# Redesigning a minibinder for ribosomal protein L11 methyltransferase

The target was ribosomal protein L11 methyltransferase from Phyllobacteriaceae.

Target sequence: MPSARAITERPPGCLSTLADILKSEQPRNALDLGTGSAVLAIAIARSARIPVLATDIDPVATEVARSNVRLNGVTGLVDTHTAPGFHHSVFAREKPFDLIVANILARPLMALAPAMAQHLTPGGSLVLSGILERQRRAVVAAYGGQGFRHVRTQAREGWVTIHMKR

Starting binder: MVLKLTKKRKKKNEKLLKEVSDALNALMKALGKNSSKDEIDKAASAVEDAMGNYNKFMEEVFEELYEEKEKKKKKKKKKK

Co-folded model of the target and the binder:
């Protein structure tokens, strides 16, 4: 039980990659897939003042996320939903996203590569986190097979954050 | 169901999350100003520190929530 909750936390390096993207690409909206506490969604909404869709498969996580969104005064920008992968009507309504941040397990993440391609704005950025160093090549290959190009990988303490673009 | 936090935990949550947001803003400004590598590295480190502090706090919150769910499950089973 406790280890499932640990997956909803962001490993080191993700925010530094996001800062660079937010500054240089100025995305008009974002998706935070696997949002956990919504910390990234809230930080993006405050810093870039863009709408952010924040989803998680775990309804406990989305309860926390929803409360954090209210507590931090960003209910007008951050919308929260419980959803496995892209299986919710909200995604069809809100796509495409200029920026997608995903913190989910590598196996499901690789299976989502075709759907990621369908939901990302052409030229947009995809930031993948929560990936172990040994999983990096498989994840990059799965996304490369869907037409994503690898921009950079940041590694910290055995975890990697991977920046891909379409 | 609405998440209920004590007043003390609500204040800590607001403080730590604000520190994450403030640190992110500072890094974005440093990137935009042609700051030195040293200044950018310091700002990036501050972002990671703030995120780590928030993650530590949220691990405790999530652990309590999952424990409360398990206690409710056990009470329902014993009532049968």
């Amino acid at each position: 039980m406790p280890s499932a909750r640990a997956i909803t936390e962001r490993p080191p390096g993700c925010l530094s990659t996001l800062a660079d993207i937010l500054k240089s690409e100025q995305p008009r909206n974002a998706l935070d897939l696997g949002t956990g506490s919504a910390v990234l969604a809230i930080a993006i909404a405050r810093s870039a003042r863009i709408p952010v869709l924040a989803t998680d498969i775990d309804p406990v996580a989305t309860e926390v996320a929803r409360s954090n969104v209210r507590l931090n005064g960003v209910t007008g920008l951050v919308d929260t939903h419980t959803a496995p992968g892209f299986h919710h009507s909200v995604f069809a309504r809100e796509k495409p996203f200029d920026l997608i941040v995903a913190n989910i397990l590598a196996r499901p993440l690789m299976a989502l590569a075709p759907a990621m391609a369908q939901h990302l704005t052409p030229g947009g950025s995809l930031v993948l986190s929560g990936i172990l160093e040994r999983q990096r090549r498989a994840v990059v290959a799965a996304y490369g097979g869907q037409g994503f190009r690898h921009v950079r990988t940041q590694a910290r303490e055995g975890w990697v954050t991977i920046h891909m673009k379409r | 169901m609405v998440l209920k936090l004590t007043k003390k935990r609500k204040k800590k949550n607001e403080k730590l999350l604000k520190e994450v947001s403030d640190a992110l803003n500072a890094l974005m400004k440093a990137l935009g100003k042609n700051s030195s590598k040293d200044e950018i590295d310091k700002a990036a480190s501050a972002v990671e520190d703030a995120m780590g502090n928030y993650n530590k706090f949220m691990e405790e919150v999530f652990e309590e929530l999952y424990e409360e769910k398990e206690k409710k499950k056990k009470k329902k089973k014993k009532k049968k």

All structures and binding outcomes here were predicted by a model, not measured.

## Step 1: Glu14Ala, Val20Leu, Ser21Leu

In the binder's first helix, Glu14 grazed target Leu71 and Asn72, Val20 rested on target Val39, and Ser21 hydrogen-bonded to target Arg46.

Predicted binding improved, and all three substitutions were kept. Leu20 reached target Leu15, Leu21 lay against target Ala43 and Arg46, and Ala14 made no stable contact. The leucines probably buried more nonpolar surface, although their effects were not separated.

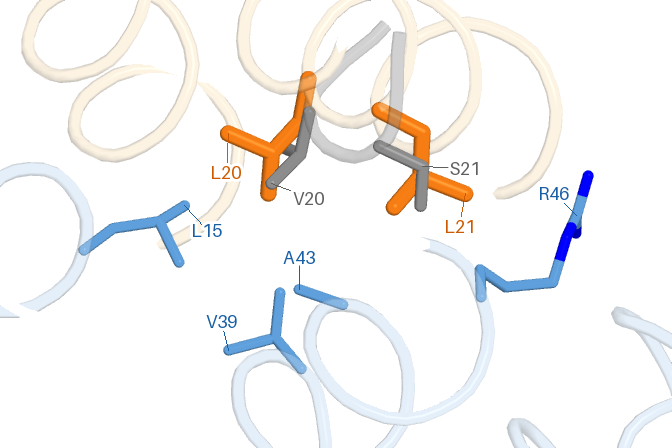
Ser21Leu and Val20Leu, with old side chains gray, new ones orange, and target Leu15, Val39, Ala43 and Arg46 blue. Only one of the repeated predictions is pictured each time, with dashes for its possible hydrogen bonds; only those that persist from model to model count as bonds in the text.

## Step 2: Leu3Glu, Asn25Asp, Met28Phe

Leu3, in the binder's opening loop, touched target Glu63 and Val64. In the first helix, Asn25 brushed target Ser47, while Met28 met target Ala19 and Ser47.

The modelled interface improved, making this the best design so far. The binder shifted, with Asp25 forming a salt bridge to target Arg46 and Phe28 spanning target Leu15, Ala19, Ala43 and Ser47. Charge pairing and a broad aromatic ring may have outweighed the contacts lost at Glu3.

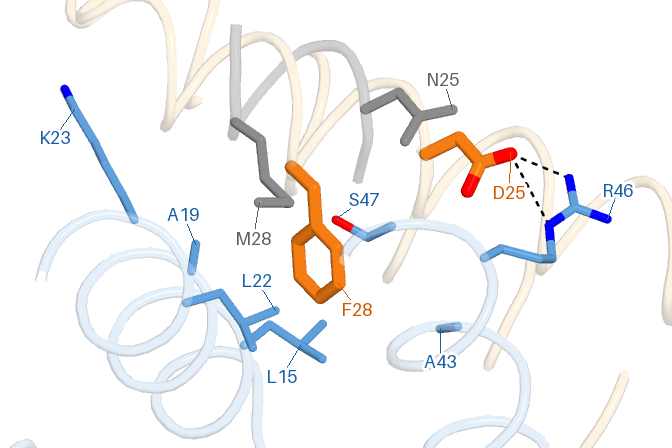
Met28Phe and Asn25Asp near target Leu15, Ala19, Ala43, Arg46 and Ser47.

## Step 3: Val2Lys, Asn34Gly, Tyr66Trp

In the binder's loops, Val2 touched target Val64 and Ser67, and Asn34 hydrogen-bonded to target Lys23. Tyr66, in the second helix, contacted target Pro2, Asp58 and Val60, hydrogen-bonding to the aspartate.

This variant was predicted to bind more weakly and was dropped. Both loop positions disengaged, and Trp66 retained only target Val60. Any of these losses could have contributed.

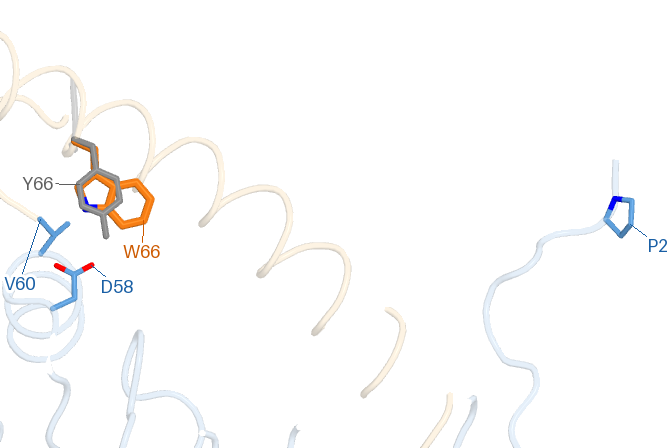
Tyr66Trp beside target Pro2, Asp58 and Val60.

## Step 4: Met1Phe, Phe62Gln

Binder Met1 touched target Val60 and made a backbone hydrogen bond to target Glu63. Phe62, in the second helix, covered target Ile7, Val60, Ala61 and Val64.

Predicted binding was reduced, so neither substitution stayed. Phe1 met target Glu63 and Val64 without the hydrogen bond. Gln62 kept target Ile7 and bonded to the backbone of target Ala4, perhaps a poor exchange for covering a hydrophobic patch.

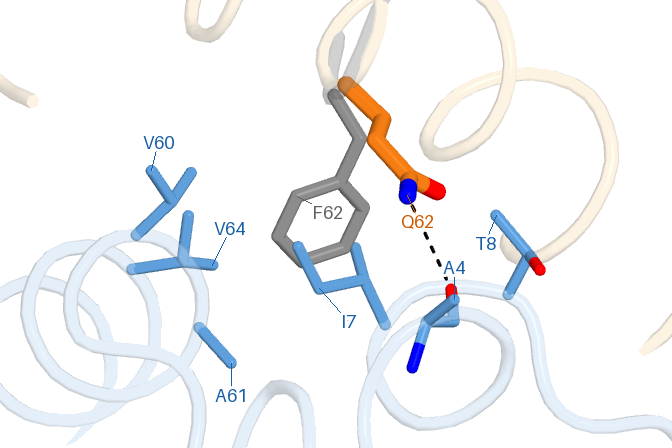
Phe62Gln among target Ala4, Ile7, Val60, Ala61 and Val64.

## Step 5: Met1Leu, Asp22Glu, Lys69Arg

Binder Met1 engaged target Val60 and Glu63, and Asp22 formed a salt bridge with target Arg46. Lys69, far along the second helix, skimmed target Pro59 and Val60.

The result was expected to be a weaker binder and was discarded. Leu1 preserved the old contacts and Arg69 paired with target Asp58, but Glu22 lost its bridge. Binder Glu3 also approached target Glu63, so the balance of charges may have worsened.

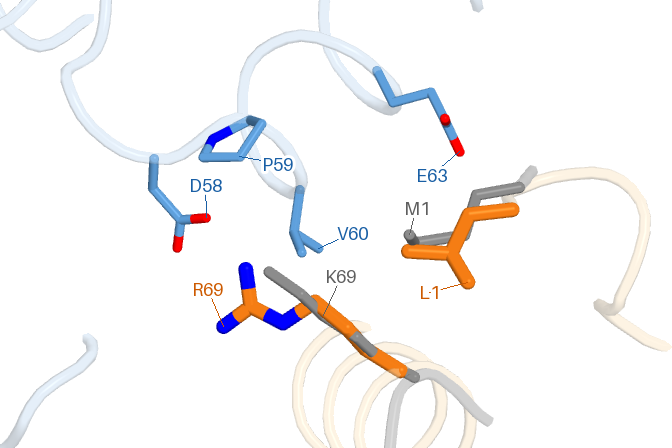
Met1Leu and Lys69Arg with target Asp58, Pro59, Val60 and Glu63.

## Step 6: Ala14Glu, Ala46Lys, Met58Leu

Binder Ala14 sat against target Leu71. In the second helix, Ala46 had no stable partner, and Met58 lightly touched target Ile7, Ser37 and Val64.

Predicted binding was essentially unchanged, and the best design so far stood. Glu14 still met target Leu71, Lys46 stayed free, and Leu58 settled on target Ile7, suggesting fairly tolerant positions.

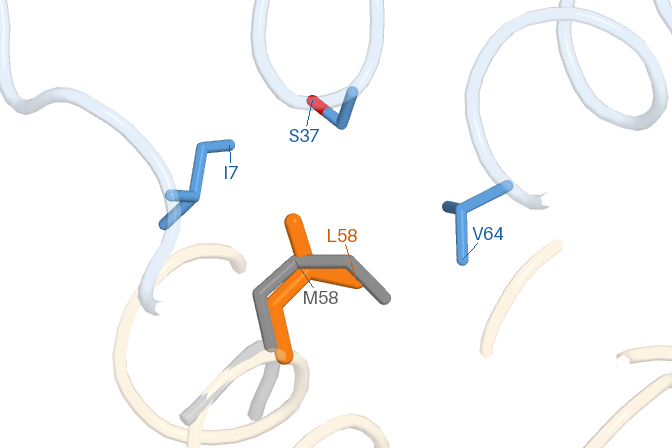
Met58Leu near target Ile7, Ser37 and Val64.

## Step 7: Phe62Met, Lys69Tyr

Binder Phe62 covered target Ile7, Val60, Ala61 and Val64, while Lys69 only grazed target Pro59 and Val60.

This design was predicted to bind more tightly, and both substitutions were carried forward. Met62 contacted just target Val60, but Tyr69 lay across target Pro59 and Val60, and binder Met58 gained target Val64. Aromatic rings often stack well on proline, and flexible methionine may have let its neighbours settle.

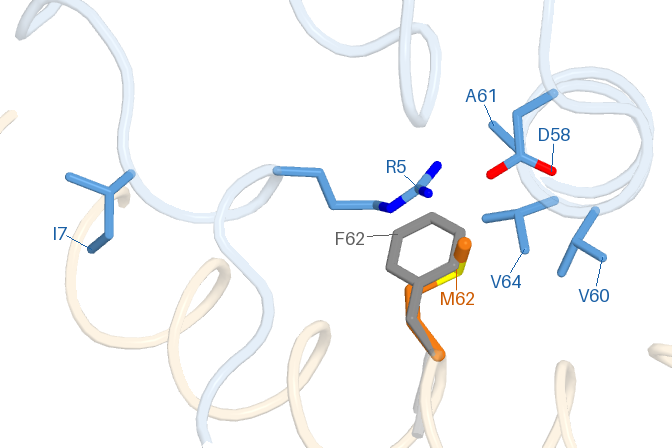
Phe62Met among target Ile7, Val60, Ala61 and Val64.

## Step 8: Met1Ile, Ser35Lys, Glu59Ala

Binder Met1 contacted target Val60 and Glu63. Neither Ser35, in the connecting loop, nor Glu59, in the second helix, had a lasting target contact.

The modelled interface was about as good as before, and nothing was adopted. Ile1 touched only target Glu63, without the backbone hydrogen bond, and Ala59 brushed target Ile7. That bond appeared dispensable.

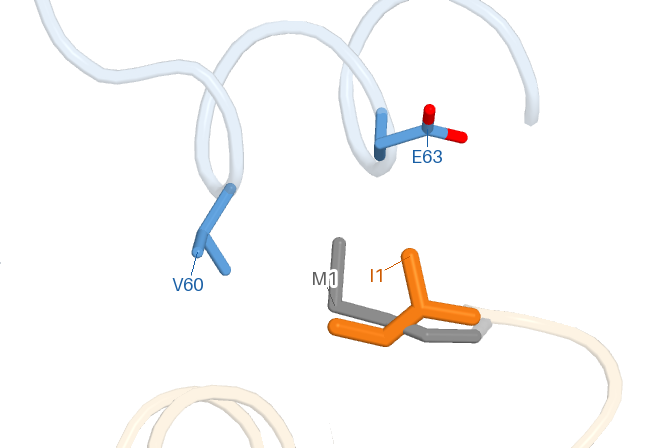
Met1Ile beside target Val60 and Glu63.

## Step 9: Met1Ile, Leu24Val, Val47Pro

Binder Met1 met target Val60 and Glu63, Leu24 rested on target Leu15 and Ala43, and Val47 grazed that same leucine.

The modelled interface deteriorated, and the variant was set aside. Ile1 behaved as in step 8, Val24 lost target Ala43, and binder Asp25 lost its salt bridge. Since Met1Ile had been tolerated, suspicion fell on the shorter Val24 or on Pro47 straining the second helix.

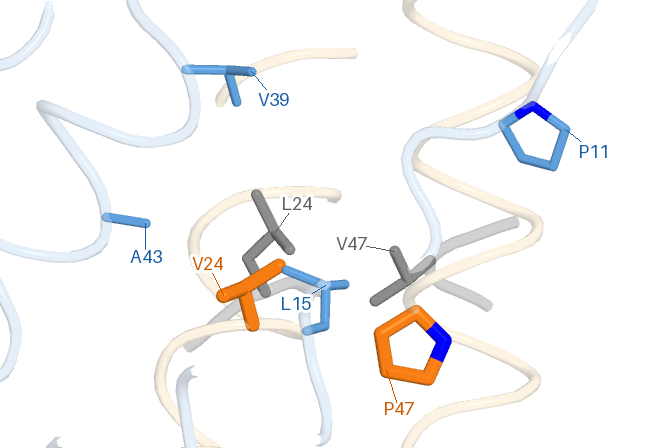
Leu24Val and Val47Pro with target Pro11, Leu15, Val39 and Ala43.

## Step 10: Asp22Glu, Leu31Ile, Gly32Ala

Along the binder's first helix, Asp22 paired with target Arg46, Leu31 touched target Ala19, and Gly32's backbone hydrogen-bonded to target Lys23.

Predicted binding hardly changed, so the substitutions were left behind. Both polar links faded, while Ile31 added target Ser16, possibly compensating. Binder Glu3 again neared target Glu63, casting doubt on charge alone as the explanation for step 5.

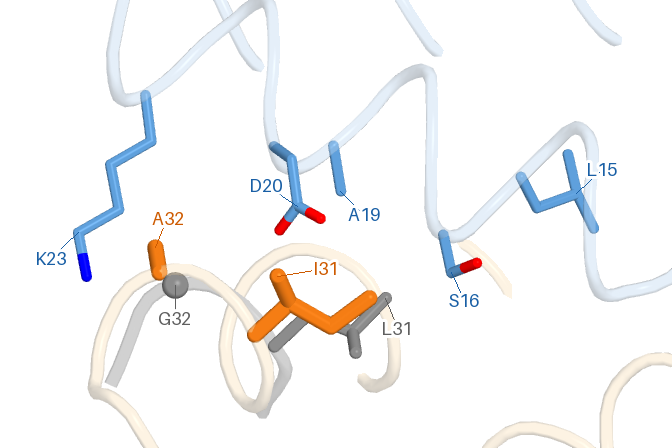
Leu31Ile and Gly32Ala near target Ser16, Ala19 and Lys23.

## Step 11: Glu59Met, Tyr69Val

Binder Glu59 had no stable partner, whereas Tyr69 covered target Pro59 and Val60.

The variant was expected to bind about equally well and was not kept. Met59 reached target Thr8, while Val69 merely skimmed target Val60. The gain may have offset the loss, or the ring may have mattered little.

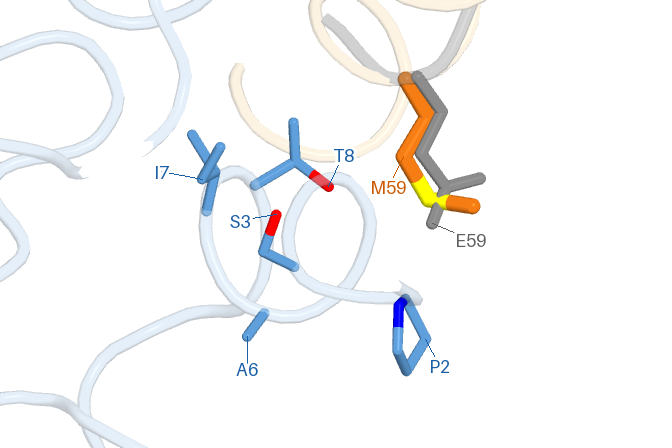
Glu59Met near target Ala6, Ile7 and Thr8.

## Step 12: Met1Gln, Tyr54Met

Binder Met1 engaged target Val60 and Glu63. Tyr54, in the second helix, leaned on target Val39 and hydrogen-bonded to target Asn68.

Predicted binding was sharply reduced, and the pair was rejected. Gln1 touched only target Glu63, and Met54 held no stable contact. Similar losses at position 1 had been tolerated in step 8, making removal of the tyrosine's ring and hydroxyl the likelier cause.

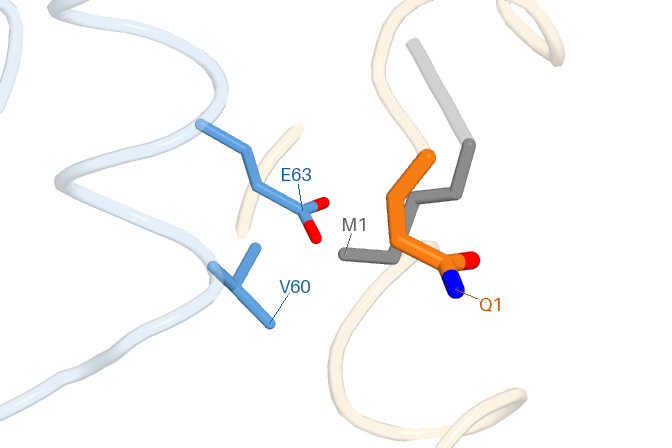
Met1Gln beside target Val60 and Glu63.

## Step 13: Leu20Tyr, Leu24Ala

Binder Leu20 touched target Val39. One helical turn away, Leu24 met target Leu15 and Ala43.

Predicted binding stayed about level, and the best design so far remained. Tyr20 kept target Val39, Ala24 only brushed target Leu15, and binder Val47 closed against that leucine. Larger or repositioned neighbours may have compensated for the small alanine.

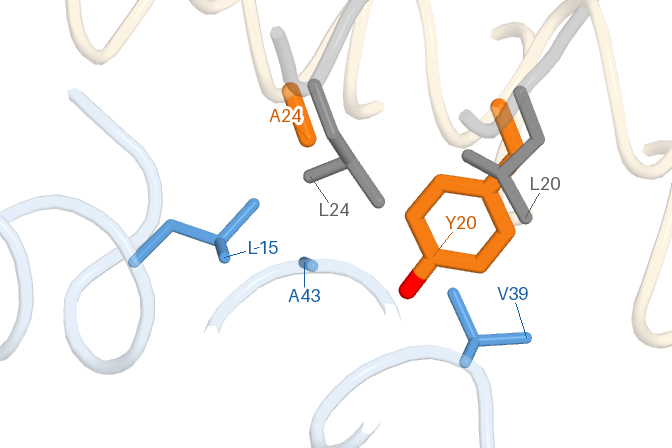
Leu24Ala and Leu20Tyr with target Leu15, Val39 and Ala43.

## Step 14: Leu21Glu, Tyr66Asp

Binder Leu21 nestled against target Ile42, Ala43 and Asn72. Tyr66 touched target Val60 and hydrogen-bonded to target Asp58.

This design was expected to be a far weaker binder and was dropped. It could not be placed reliably on the target, so its contacts were unknown. Plausibly, Glu21 brought charge into a largely nonpolar site, and Asp66 repelled target Asp58.

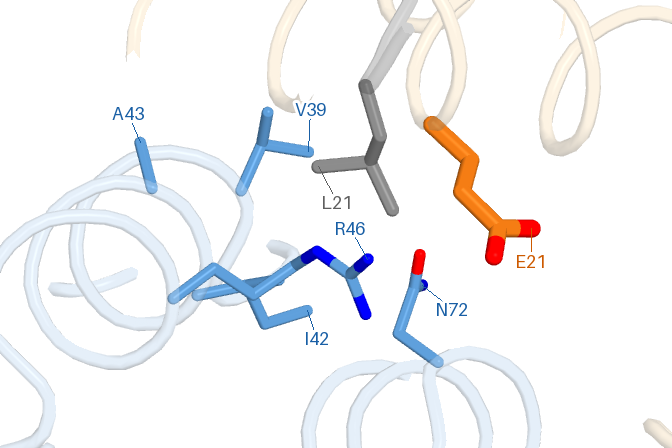
Leu21Glu with target Ile42, Ala43, Arg46 and Asn72.

## Step 15: Leu21Ala, Phe28Met, Tyr66Phe

Binder Leu21 met target Ile42, Ala43 and Asn72; Phe28 spanned target Leu15, Ala19, Ala43 and Ser47; and Tyr66 engaged target Asp58 and Val60.

The modelled interface deteriorated greatly, and none was retained. The binder shifted, putting Ala21 by target Arg46 and Ser47, Met28 on target Ala19 and Leu22, and Phe66 on target Ser3, Ala4 and Ile7. Losing both bulk and the tyrosine hydroxyl probably loosened several anchors together.

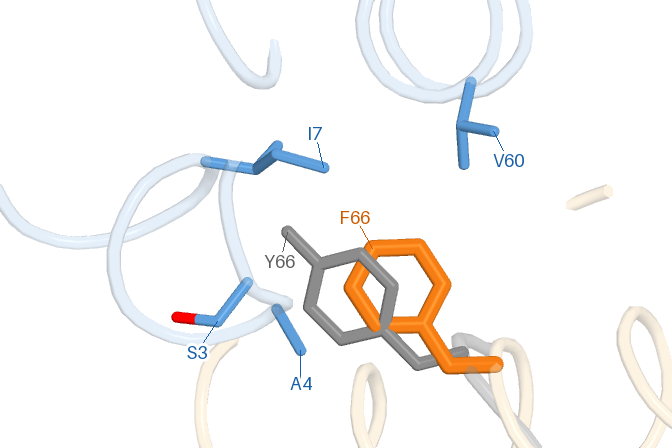
Tyr66Phe near target Ser3, Ala4, Ile7 and Val60, with the old binder overlaid on the new pose.

## Step 16: Leu24Ser, Met62Ile

Binder Leu24 rested on target Leu15 and Ala43, and Met62 on target Val60.

Weaker binding was predicted, so both substitutions were discarded. Ser24 only grazed its partners, Ile62 turned to target Ile7 and Thr8, and the binder's opening loop moved its hydrogen bonding to target Ser67. Polar serine may have suited its nonpolar site poorly, and branched isoleucine may have lacked methionine's reach.

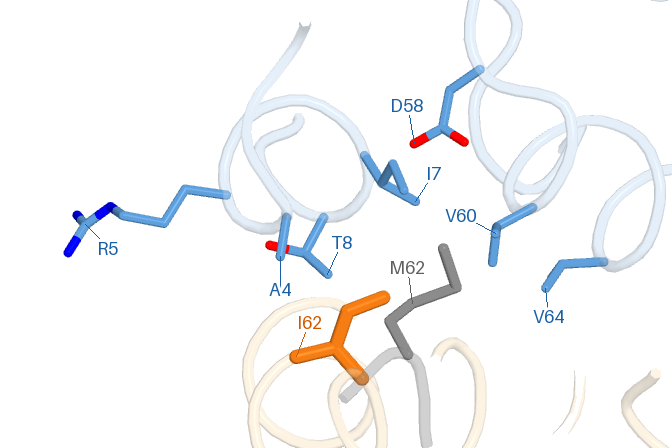
Met62Ile among target Ile7, Thr8, Val60 and Val64.

## Step 17: Leu17Tyr, Asp25Tyr

In the binder's first helix, Leu17 touched target Asn68, and Asp25 paired with target Arg46.

The variant was predicted to bind much more weakly and was rejected. Tyr17 gained backbone hydrogen bonds and packing around target Ser37 and Val39, and Tyr25 met target Ser47. However, the salt bridges from binder positions 22 and 25 both vanished. That loss, or crowding by the rings, may have outweighed the new contacts.

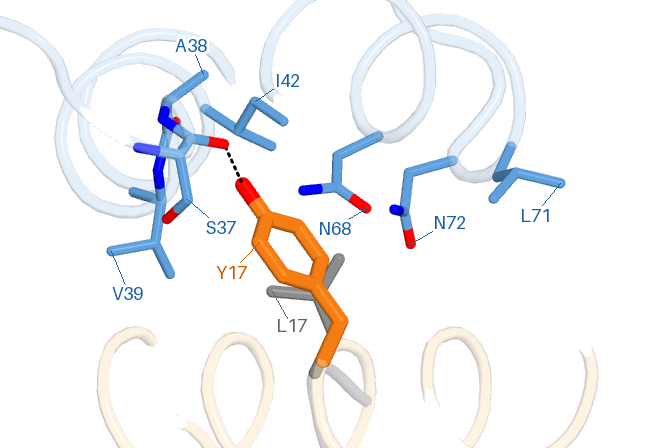
Leu17Tyr among target Ser37, Val39, Ile42, Asn68 and Asn72.

## The final design

The best design overall came from step 7 and was predicted to bind far more tightly than the start, with a confidently modelled interface. It carried Leu3Glu, Glu14Ala, Val20Leu, Ser21Leu, Asn25Asp, Met28Phe, Phe62Met and Lys69Tyr.

Final sequence: MVEKLTKKRKKKNAKLLKELLDALDALFKALGKNSSKDEIDKAASAVEDAMGNYNKFMEEVMEELYEEYEKKKKKKKKKK

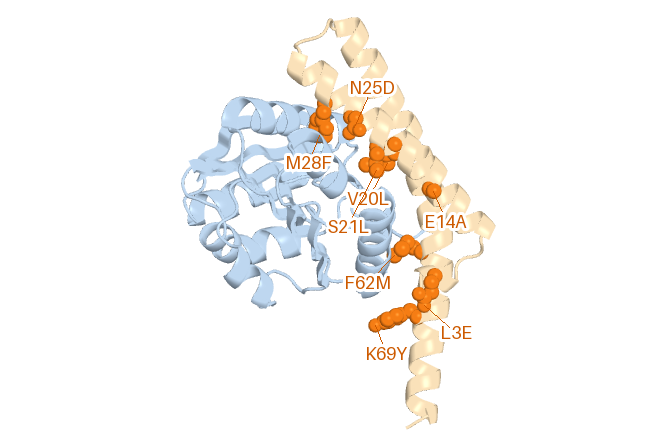
The final complex, with the target pale blue, the binder pale orange and substituted side chains as orange spheres.

## What this target wants

Because substitutions came in groups, individual preferences remained inferences. On the binder's first helix, the predictions favored a hydrophobic stripe of Leu20, Leu21, Leu24 and Phe28 facing target Leu15, Ala19, Val39, Ile42 and Ala43. Beside it, binder Asp22 and Asp25 paired with target Arg46.

On the second helix, they favored tyrosines at 54 and 66, which combined nonpolar packing with hydrogen bonds to target Asn68 and Asp58, respectively. Flexible, nonpolar Met62 and the more replaceable Tyr69 helped cover target Val60.

The predictions argued against acids at binder positions 21 and 66, polar residues at 24 and 62, proline within the second helix, replacing Tyr54 or Tyr66, and losing both bridges to target Arg46. Extra contacts alone did not guarantee tighter predicted binding.